Q: The target is an HPr domain-containing protein from Clostridia: MIIKNVMLHSAEDLRQFMYQAMQSSEDIGVHTADGKIADAKSILGLMALDYTKPVKVVTEDSTFIKHISQWIVNDPE

The starting nanobody is: QLQLVESGGGLVQAGGSMRLSCAASRNLLIYYVGWHRQAPGKQRELVAKIYVDETVYADSVKGRFTISRDNTKNTVYLQMNSLKVEDTAVYYCAAEGGSSVPDYWGQGTQVTVSS

Here is the predicted structure of the unmutated complex.
């Protein structure tokens, strides 16, 4: 299980992120510090999250993680 | 579809321990999974839930109950220690996605704590 903090700065980042998630055959979870969760393959779920801070991305798919590496950030303090 | 099957319920004396298991028919990675309980004459209440490594507990069970998961077995566990008579209830495994209301429920398992 791979967990990464991800910062998406724009609607375009979100669209590209979701495109990469849709290419994966694995489940990909996204969650925020306020406890909301989403399926990364669901646009309605993703749009309900707060992107003003990094979100946590959880998956078993290491190839997907490579494809989103531009948005991966270090753990915030 | 997600199927949830509880096991581990039964009769236990006050002060005792019991472990509940919830086996899922598929990966739980995109769900909060946990337990709700319903005592006679009371509303169903959240006991504990887990998403990845983030946990939520009812105040009444903090320090006594521990929720955990085994991702390799698609299974979530509730370790219940220092059991009290007021813990007597039917315990339901539940899974919730992005909403605050569980989408899937197990059949329930009776936990009875005798004094």
């Amino acid at each position: 299980m791979i967990i990464k903090n991800v910062m998406l700065h724009s609607a375009e980042d979100l669209r590209q992120f979701m495109y990469q998630a849709m290419q994966s055959s694995e489940d990909i979870g996204v969650h925020t510090a306020d406890g909301k969760i989403a399926d990364a393959k669901s646009i309605l779920g993703l749009m309900a999250l707060d992107y003003t801070k990094p979100v946590k991305v959880v998956t078993e798919d290491s190839t997907f993680i490579k494809h989103i590496s531009q948005w991966i950030v270090n753990d915030p303090e | 579809q997600l199927q949830l099957v509880e096991s581990g319920g039964g009769l236990v004396q006050a002060g005792g321990s019991m472990r509940l298991s919830c086996a899922a028919s598929r990966n739980l990675l995109i769900y909060y999974v946990g337990w709700h309980r319903q005592a006679p004459g009371k509303q169903r209440e959240l006991v504990a839930k887990i998403y990845v490594d983030e946990t939520v507990y009812a105040d009444s069970v903090k320090g006594r109950f521990t929720i955990s998961r085994d991702n390799t077995k698609n299974t979530v566990y509730l370790q219940m220690n220092s059991l009290k008579v007021e813990d007597t209830a039917v315990y339901y495994c539940a899974a919730e996605g992005g909403s605050s209301v569980p989408d899937y429920w197990g059949q329930g398992t009776q936990v009875t704590v005798s004094s």

A: All structures and binding effects discussed here are computed predictions, not measurements.

Q: The first candidate is L29I+Y32W. Binder L29 rests against target D27, I28 and V58, while binder Y32 touches target G35 and I37 and hydrogen-bonds to the G35 backbone. What happens?

A: The pair is predicted to weaken binding. No reliable bound structure emerges, so contacts cannot explain the loss, and neither swap can be singled out.

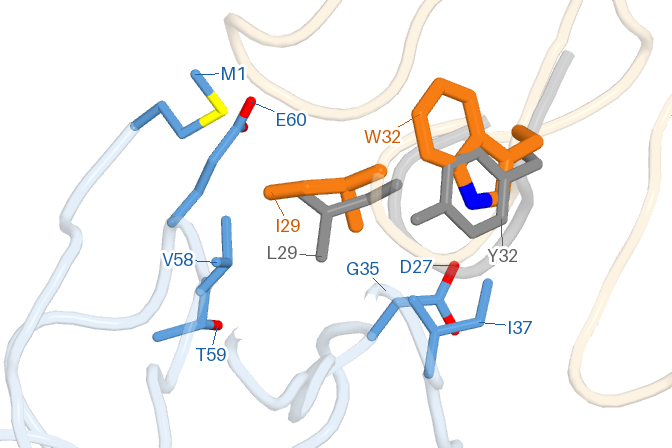
L29I+Y32W is shown near target D27, G35, I37 and V58, with old side chains gray, new ones orange and target residues blue. These views use one predicted model apiece and draw its polar contacts as dashes; only those that persist from model to model count as bonds in the text.

Q: What about Y51V? This CDR2 tyrosine lies against target H31 and I37.

A: It is expected to reduce affinity sharply, and the binder's placement becomes uncertain. Valine may be too short to cover the surface that the ring reaches.

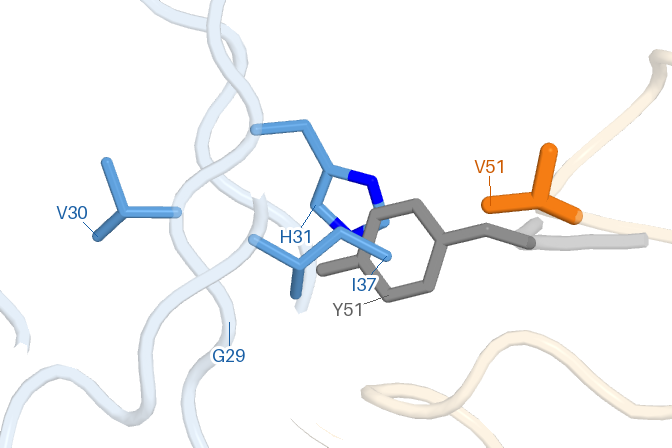
Y51V is shown with target H31 and I37.

Q: In I30F+G97F, binder I30 starts out against target D27 and D39, and binder G97 just grazes target I37. How does that fare?

A: It comes out far behind in the prediction, with no dependable pose. The added rings might crowd the interface, though their effects cannot be separated.

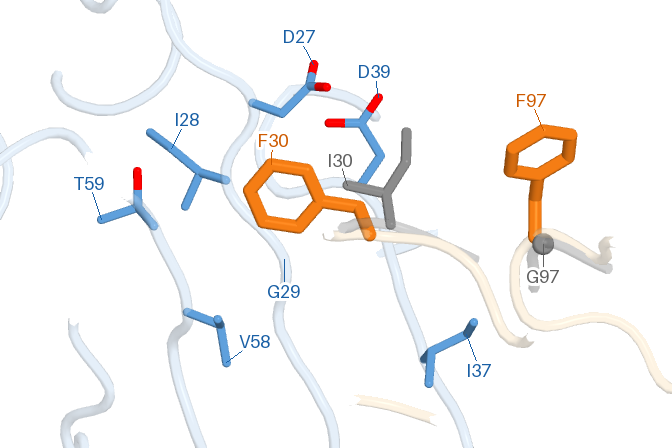
I30F+G97F is laid onto the earlier pose, near target D27, I37 and D39.

Q: And N27D+G98P? Binder N27 only brushes target D27, as binder G98 does target I37.

A: This is expected to be a much weaker binder. Its contacts are uncertain, but the new aspartate could repel target D27, or proline could restrict the CDR3 backbone.

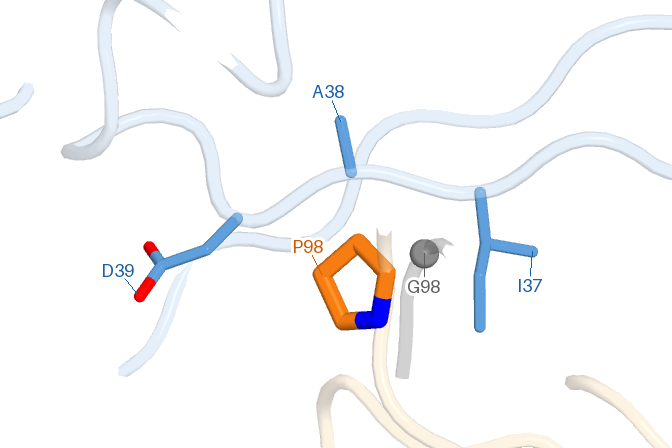
G98P is laid onto the earlier pose, beside target I37, A38 and D39.

Q: What does L29I+G97S do? Binder L29 still meets target D27, I28 and V58, and binder G97 hardly reaches target I37.

A: It is predicted to strengthen binding and becomes the working design. I29 keeps the leucine's partners and adds target T59, while S97 remains marginal. Binder E54 loses its hydrogen bond to target H31. Isoleucine's branching may fit this patch better, but L29I also appears in the losing pair with Y32W, so it cannot take sole credit.

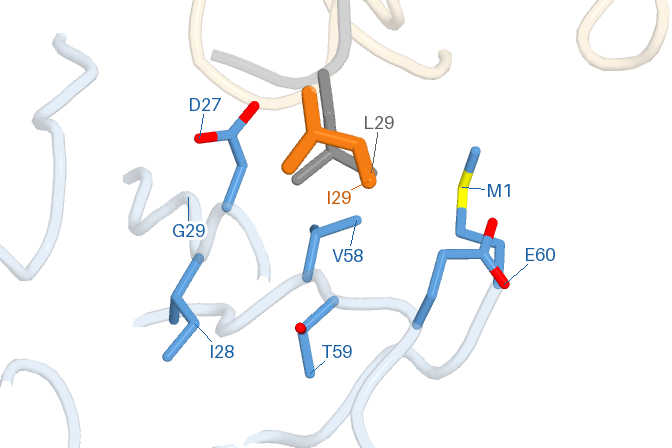
L29I is shown among target D27, I28, V58 and T59.

Q: Next is I30L+Y32N. Binder I30 contacts target D27 and D39, and binder Y32 lies on target G35 and I37, bonding to the G35 backbone. What is the result?

A: The pair is expected to enhance affinity, and both swaps join the working design. L30 keeps only target D39, while N32 retains the backbone bond and the I37 contact. Elsewhere, the backbone of binder I29 gains a hydrogen bond to target H31, binder V52 reaches target I3, and binder Y51 shifts from target H31 and I37 to G35. A compact amide at 32 may let the loops settle differently, though leucine could contribute too.

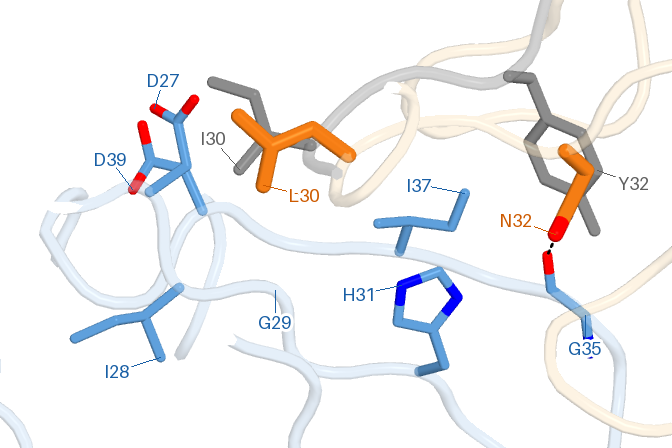
I30L+Y32N is shown with target D27, G35, I37 and D39.

Q: How about N32M+V52N? Binder N32 bonds to the target's G35 backbone and touches I37, and binder V52 sits against target I3, H31 and V58.

A: Binding is predicted to weaken greatly, and no trustworthy pose results. Methionine lacks the amide's hydrogen-bond donor, and asparagine puts a polar group on a largely nonpolar patch. Either could be costly.

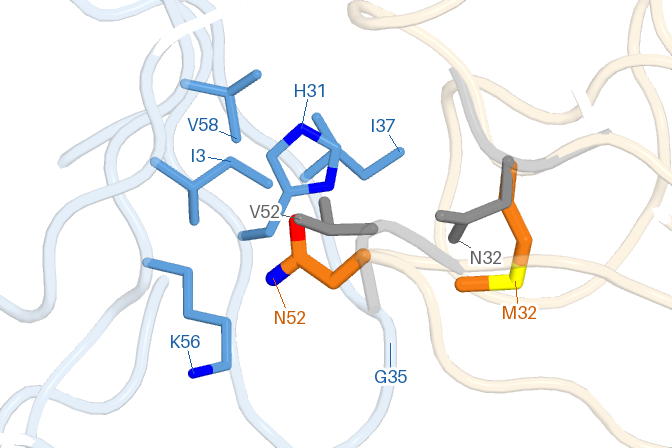
N32M+V52N is laid onto the earlier pose, near target I3, H31, G35, I37 and V58.

Q: N32S+Y51N replaces that same asparagine, along with the binder tyrosine now resting on target G35. Where does it land?

A: Far behind the working design in the prediction. S32 loses the backbone bond and only skims target I37, while N51 makes glancing contact with target H31, G35 and I37. Both side chains seem too short to engage this strand.

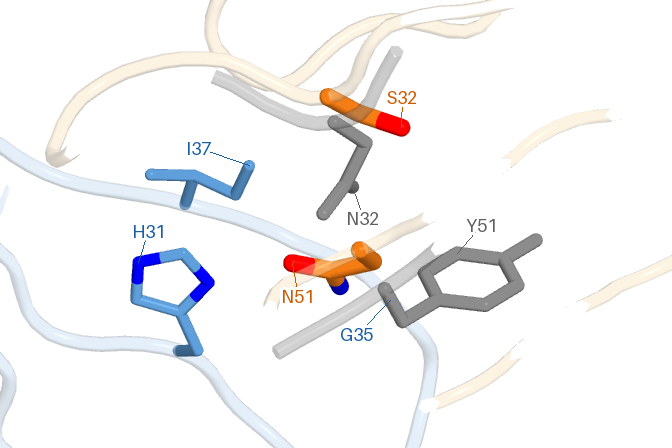
N32S+Y51N is shown with target H31, G35 and I37.

Q: What about N32W alone, at the position meeting target G35 and I37?

A: It is expected to be a far weaker binder. Tryptophan keeps the backbone bond and touches both residues, but binder I29 loses its bond to target H31 and its contact with target D27. Binder Y51 returns from target G35 to H31 and I37, its arrangement with tyrosine at 32. A large ring here probably disturbs how its neighbours sit.

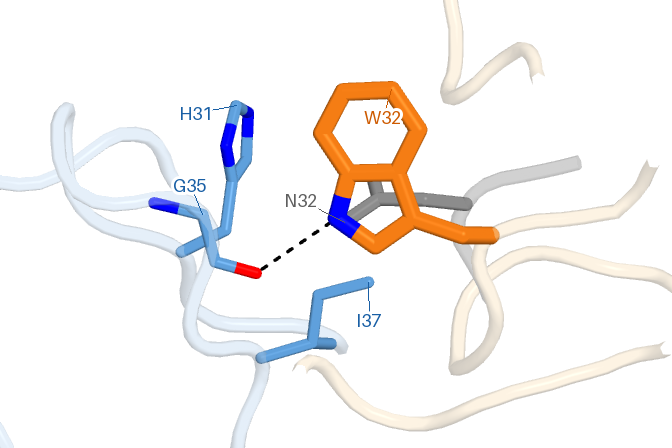
N32W is shown beside target H31, G35 and I37.

Q: In the working design, binder N27 hydrogen-bonds to target D27. What follows from N27Q?

A: The swap is expected to reduce affinity substantially. Glutamine bonds to target E26 instead, and binder L30 picks up target D27. Asparagine's shorter reach may suit the site, although this exchange hardly explains so large a loss.

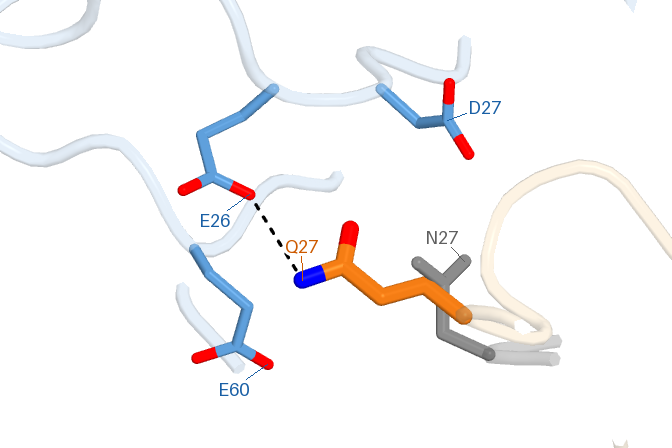
N27Q is shown with target E26, D27 and E60.

Q: And N32W+D53E? Binder N32 meets target G35 and I37, while binder D53 lies against target K56 in a salt bridge.

A: This candidate comes out behind in the prediction. W32 keeps the G35 bond and I37 contact, but binder I29 and Y51 change partners as they do with N32W alone. E53 has no lasting target contact. Still, the setback is smaller than with N32W alone, which the contacts do not explain, so the salt bridge cannot be called essential.

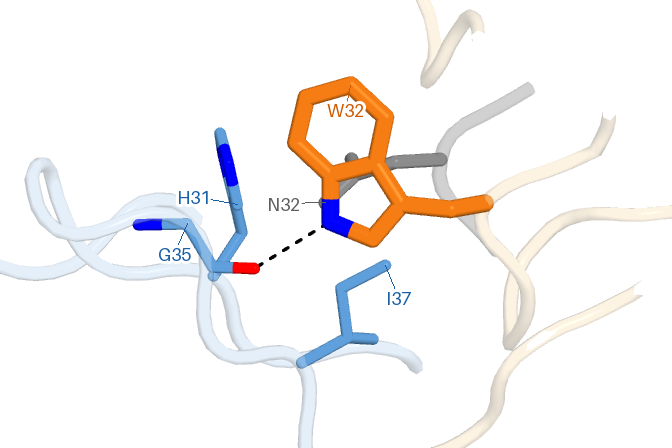
N32W is shown with target H31, G35 and I37.

Q: N27G+G98S changes the binder asparagine bonded to target D27 and a glycine that brushes target K36 and I37. What is expected?

A: A much weaker binder. Neither new residue holds a steady contact. Binder R26 loses its salt bridge to target D27, and binder I29 loses target I28 and T59, although binder S97 gains a backbone-to-backbone bond with target I37. Glycine may loosen CDR1, but the serine could matter too.

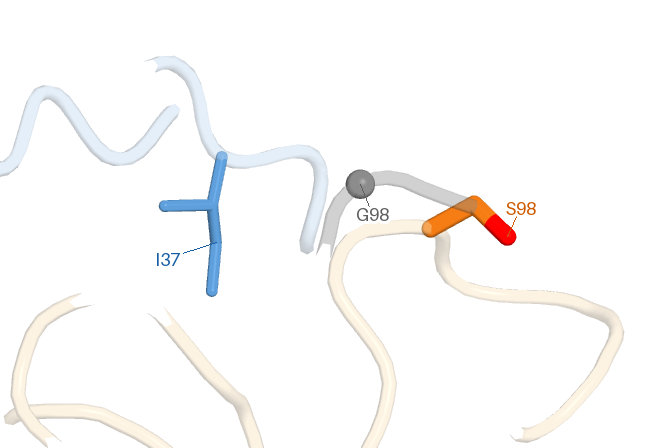
G98S is shown near target I37.

Q: What of L30H+V52M? Binder L30 touches target D39, and binder V52 meets target I3, H31 and V58.

A: The pair is predicted to weaken binding markedly. Without a reliable pose, one can only suggest that a polar ring at 30 or a longer chain at 52 fits poorly.

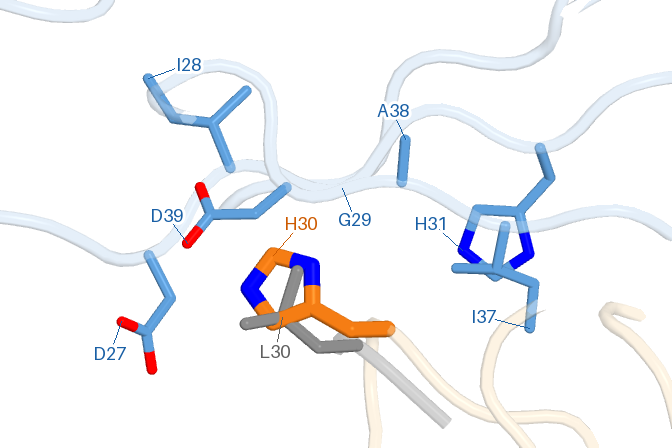
L30H is shown near target D27, I37 and D39.

Q: Binder I29 contacts target D27, I28, V58 and T59, and its backbone bonds to target H31. How does I29E do?

A: It comes out far behind in the prediction. Glutamate keeps the backbone bond and touches target M1, V58 and T59, but its charge sits close to target D27 and E60. Binder N27 also loses its bond to target D27. Repulsion between acidic groups is the likely cause.

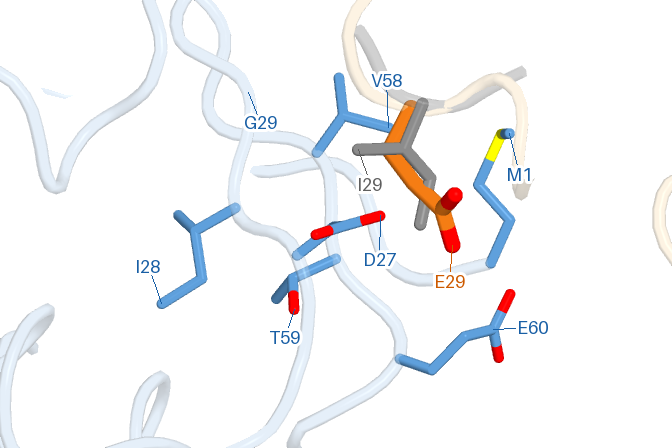
I29E is shown among target M1, D27, V58, T59 and E60.

Q: And S97T, where the binder's serine only grazes target I37?

A: It is expected to reduce affinity. Threonine makes the same faint contact, so the interface offers no clear reason.

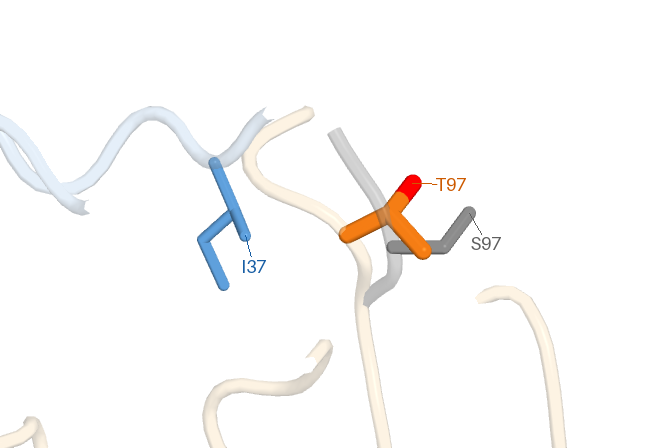
S97T is shown beside target I37.

Q: Binder E54 has no stable target partner in the working design. What does E54R do?

A: It is predicted to strengthen binding and is carried forward. Arginine hydrogen-bonds to the backbone of target A33, and binder V52 gains contact with target K56. The long side chain probably helps by donating a bond that glutamate cannot, and its positive charge may suit nearby target D34.

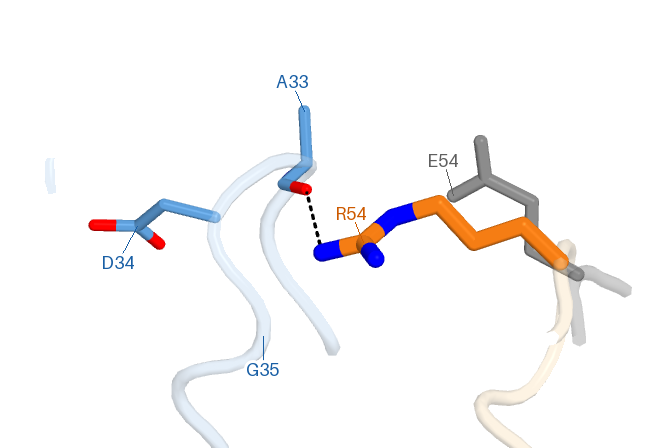
E54R is shown with target A33, D34 and G35.

Q: Which design is best overall?

A: The one carrying L29I+I30L+Y32N+E54R+G97S, which is expected to be a far stronger binder than the start and has a confidently predicted interface: QLQLVESGGGLVQAGGSMRLSCAASRNLILYNVGWHRQAPGKQRELVAKIYVDRTVYADSVKGRFTISRDNTKNTVYLQMNSLKVEDTAVYYCAAESGSSVPDYWGQGTQVTVSS

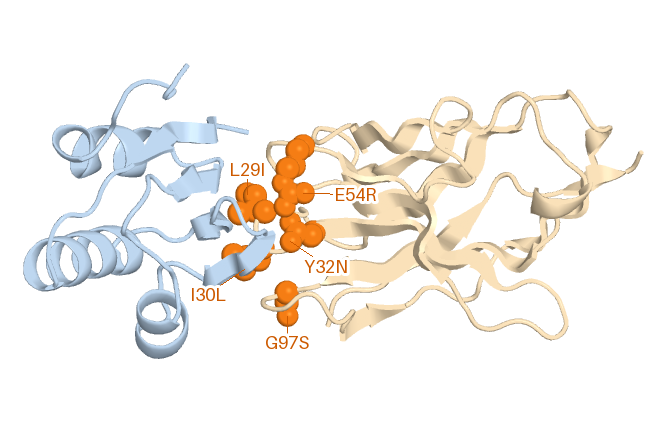
The whole final complex shows the target in pale blue and the binder in pale orange, with side chains that differ from the start as orange spheres.

Q: So what does this target want from a binder?

A: The predictions favor an interface carried by CDR1 and CDR2. In CDR1, that means positive R26 and the short amide of N27 facing target D27, nonpolar I29 against target I28, V58 and T59, and aliphatic L30 beside target D39. Position 32 suits a compact side chain that can still hydrogen-bond to the target's G35 backbone.

In CDR2, they favor aromatic Y51 over target G35, small nonpolar V52 on the patch around target I3 and V58, and a long donor at 54 reaching target A33. Binder D53 touches target K56 and framework N71 touches target M1, while CDR3 stays peripheral.

They argue against negative charge at 29, tryptophan at 32, a longer amide at 27, a small residue at 51 and threonine at 97. The preferences at 30 and 52 are less certain, since they rest only on paired swaps.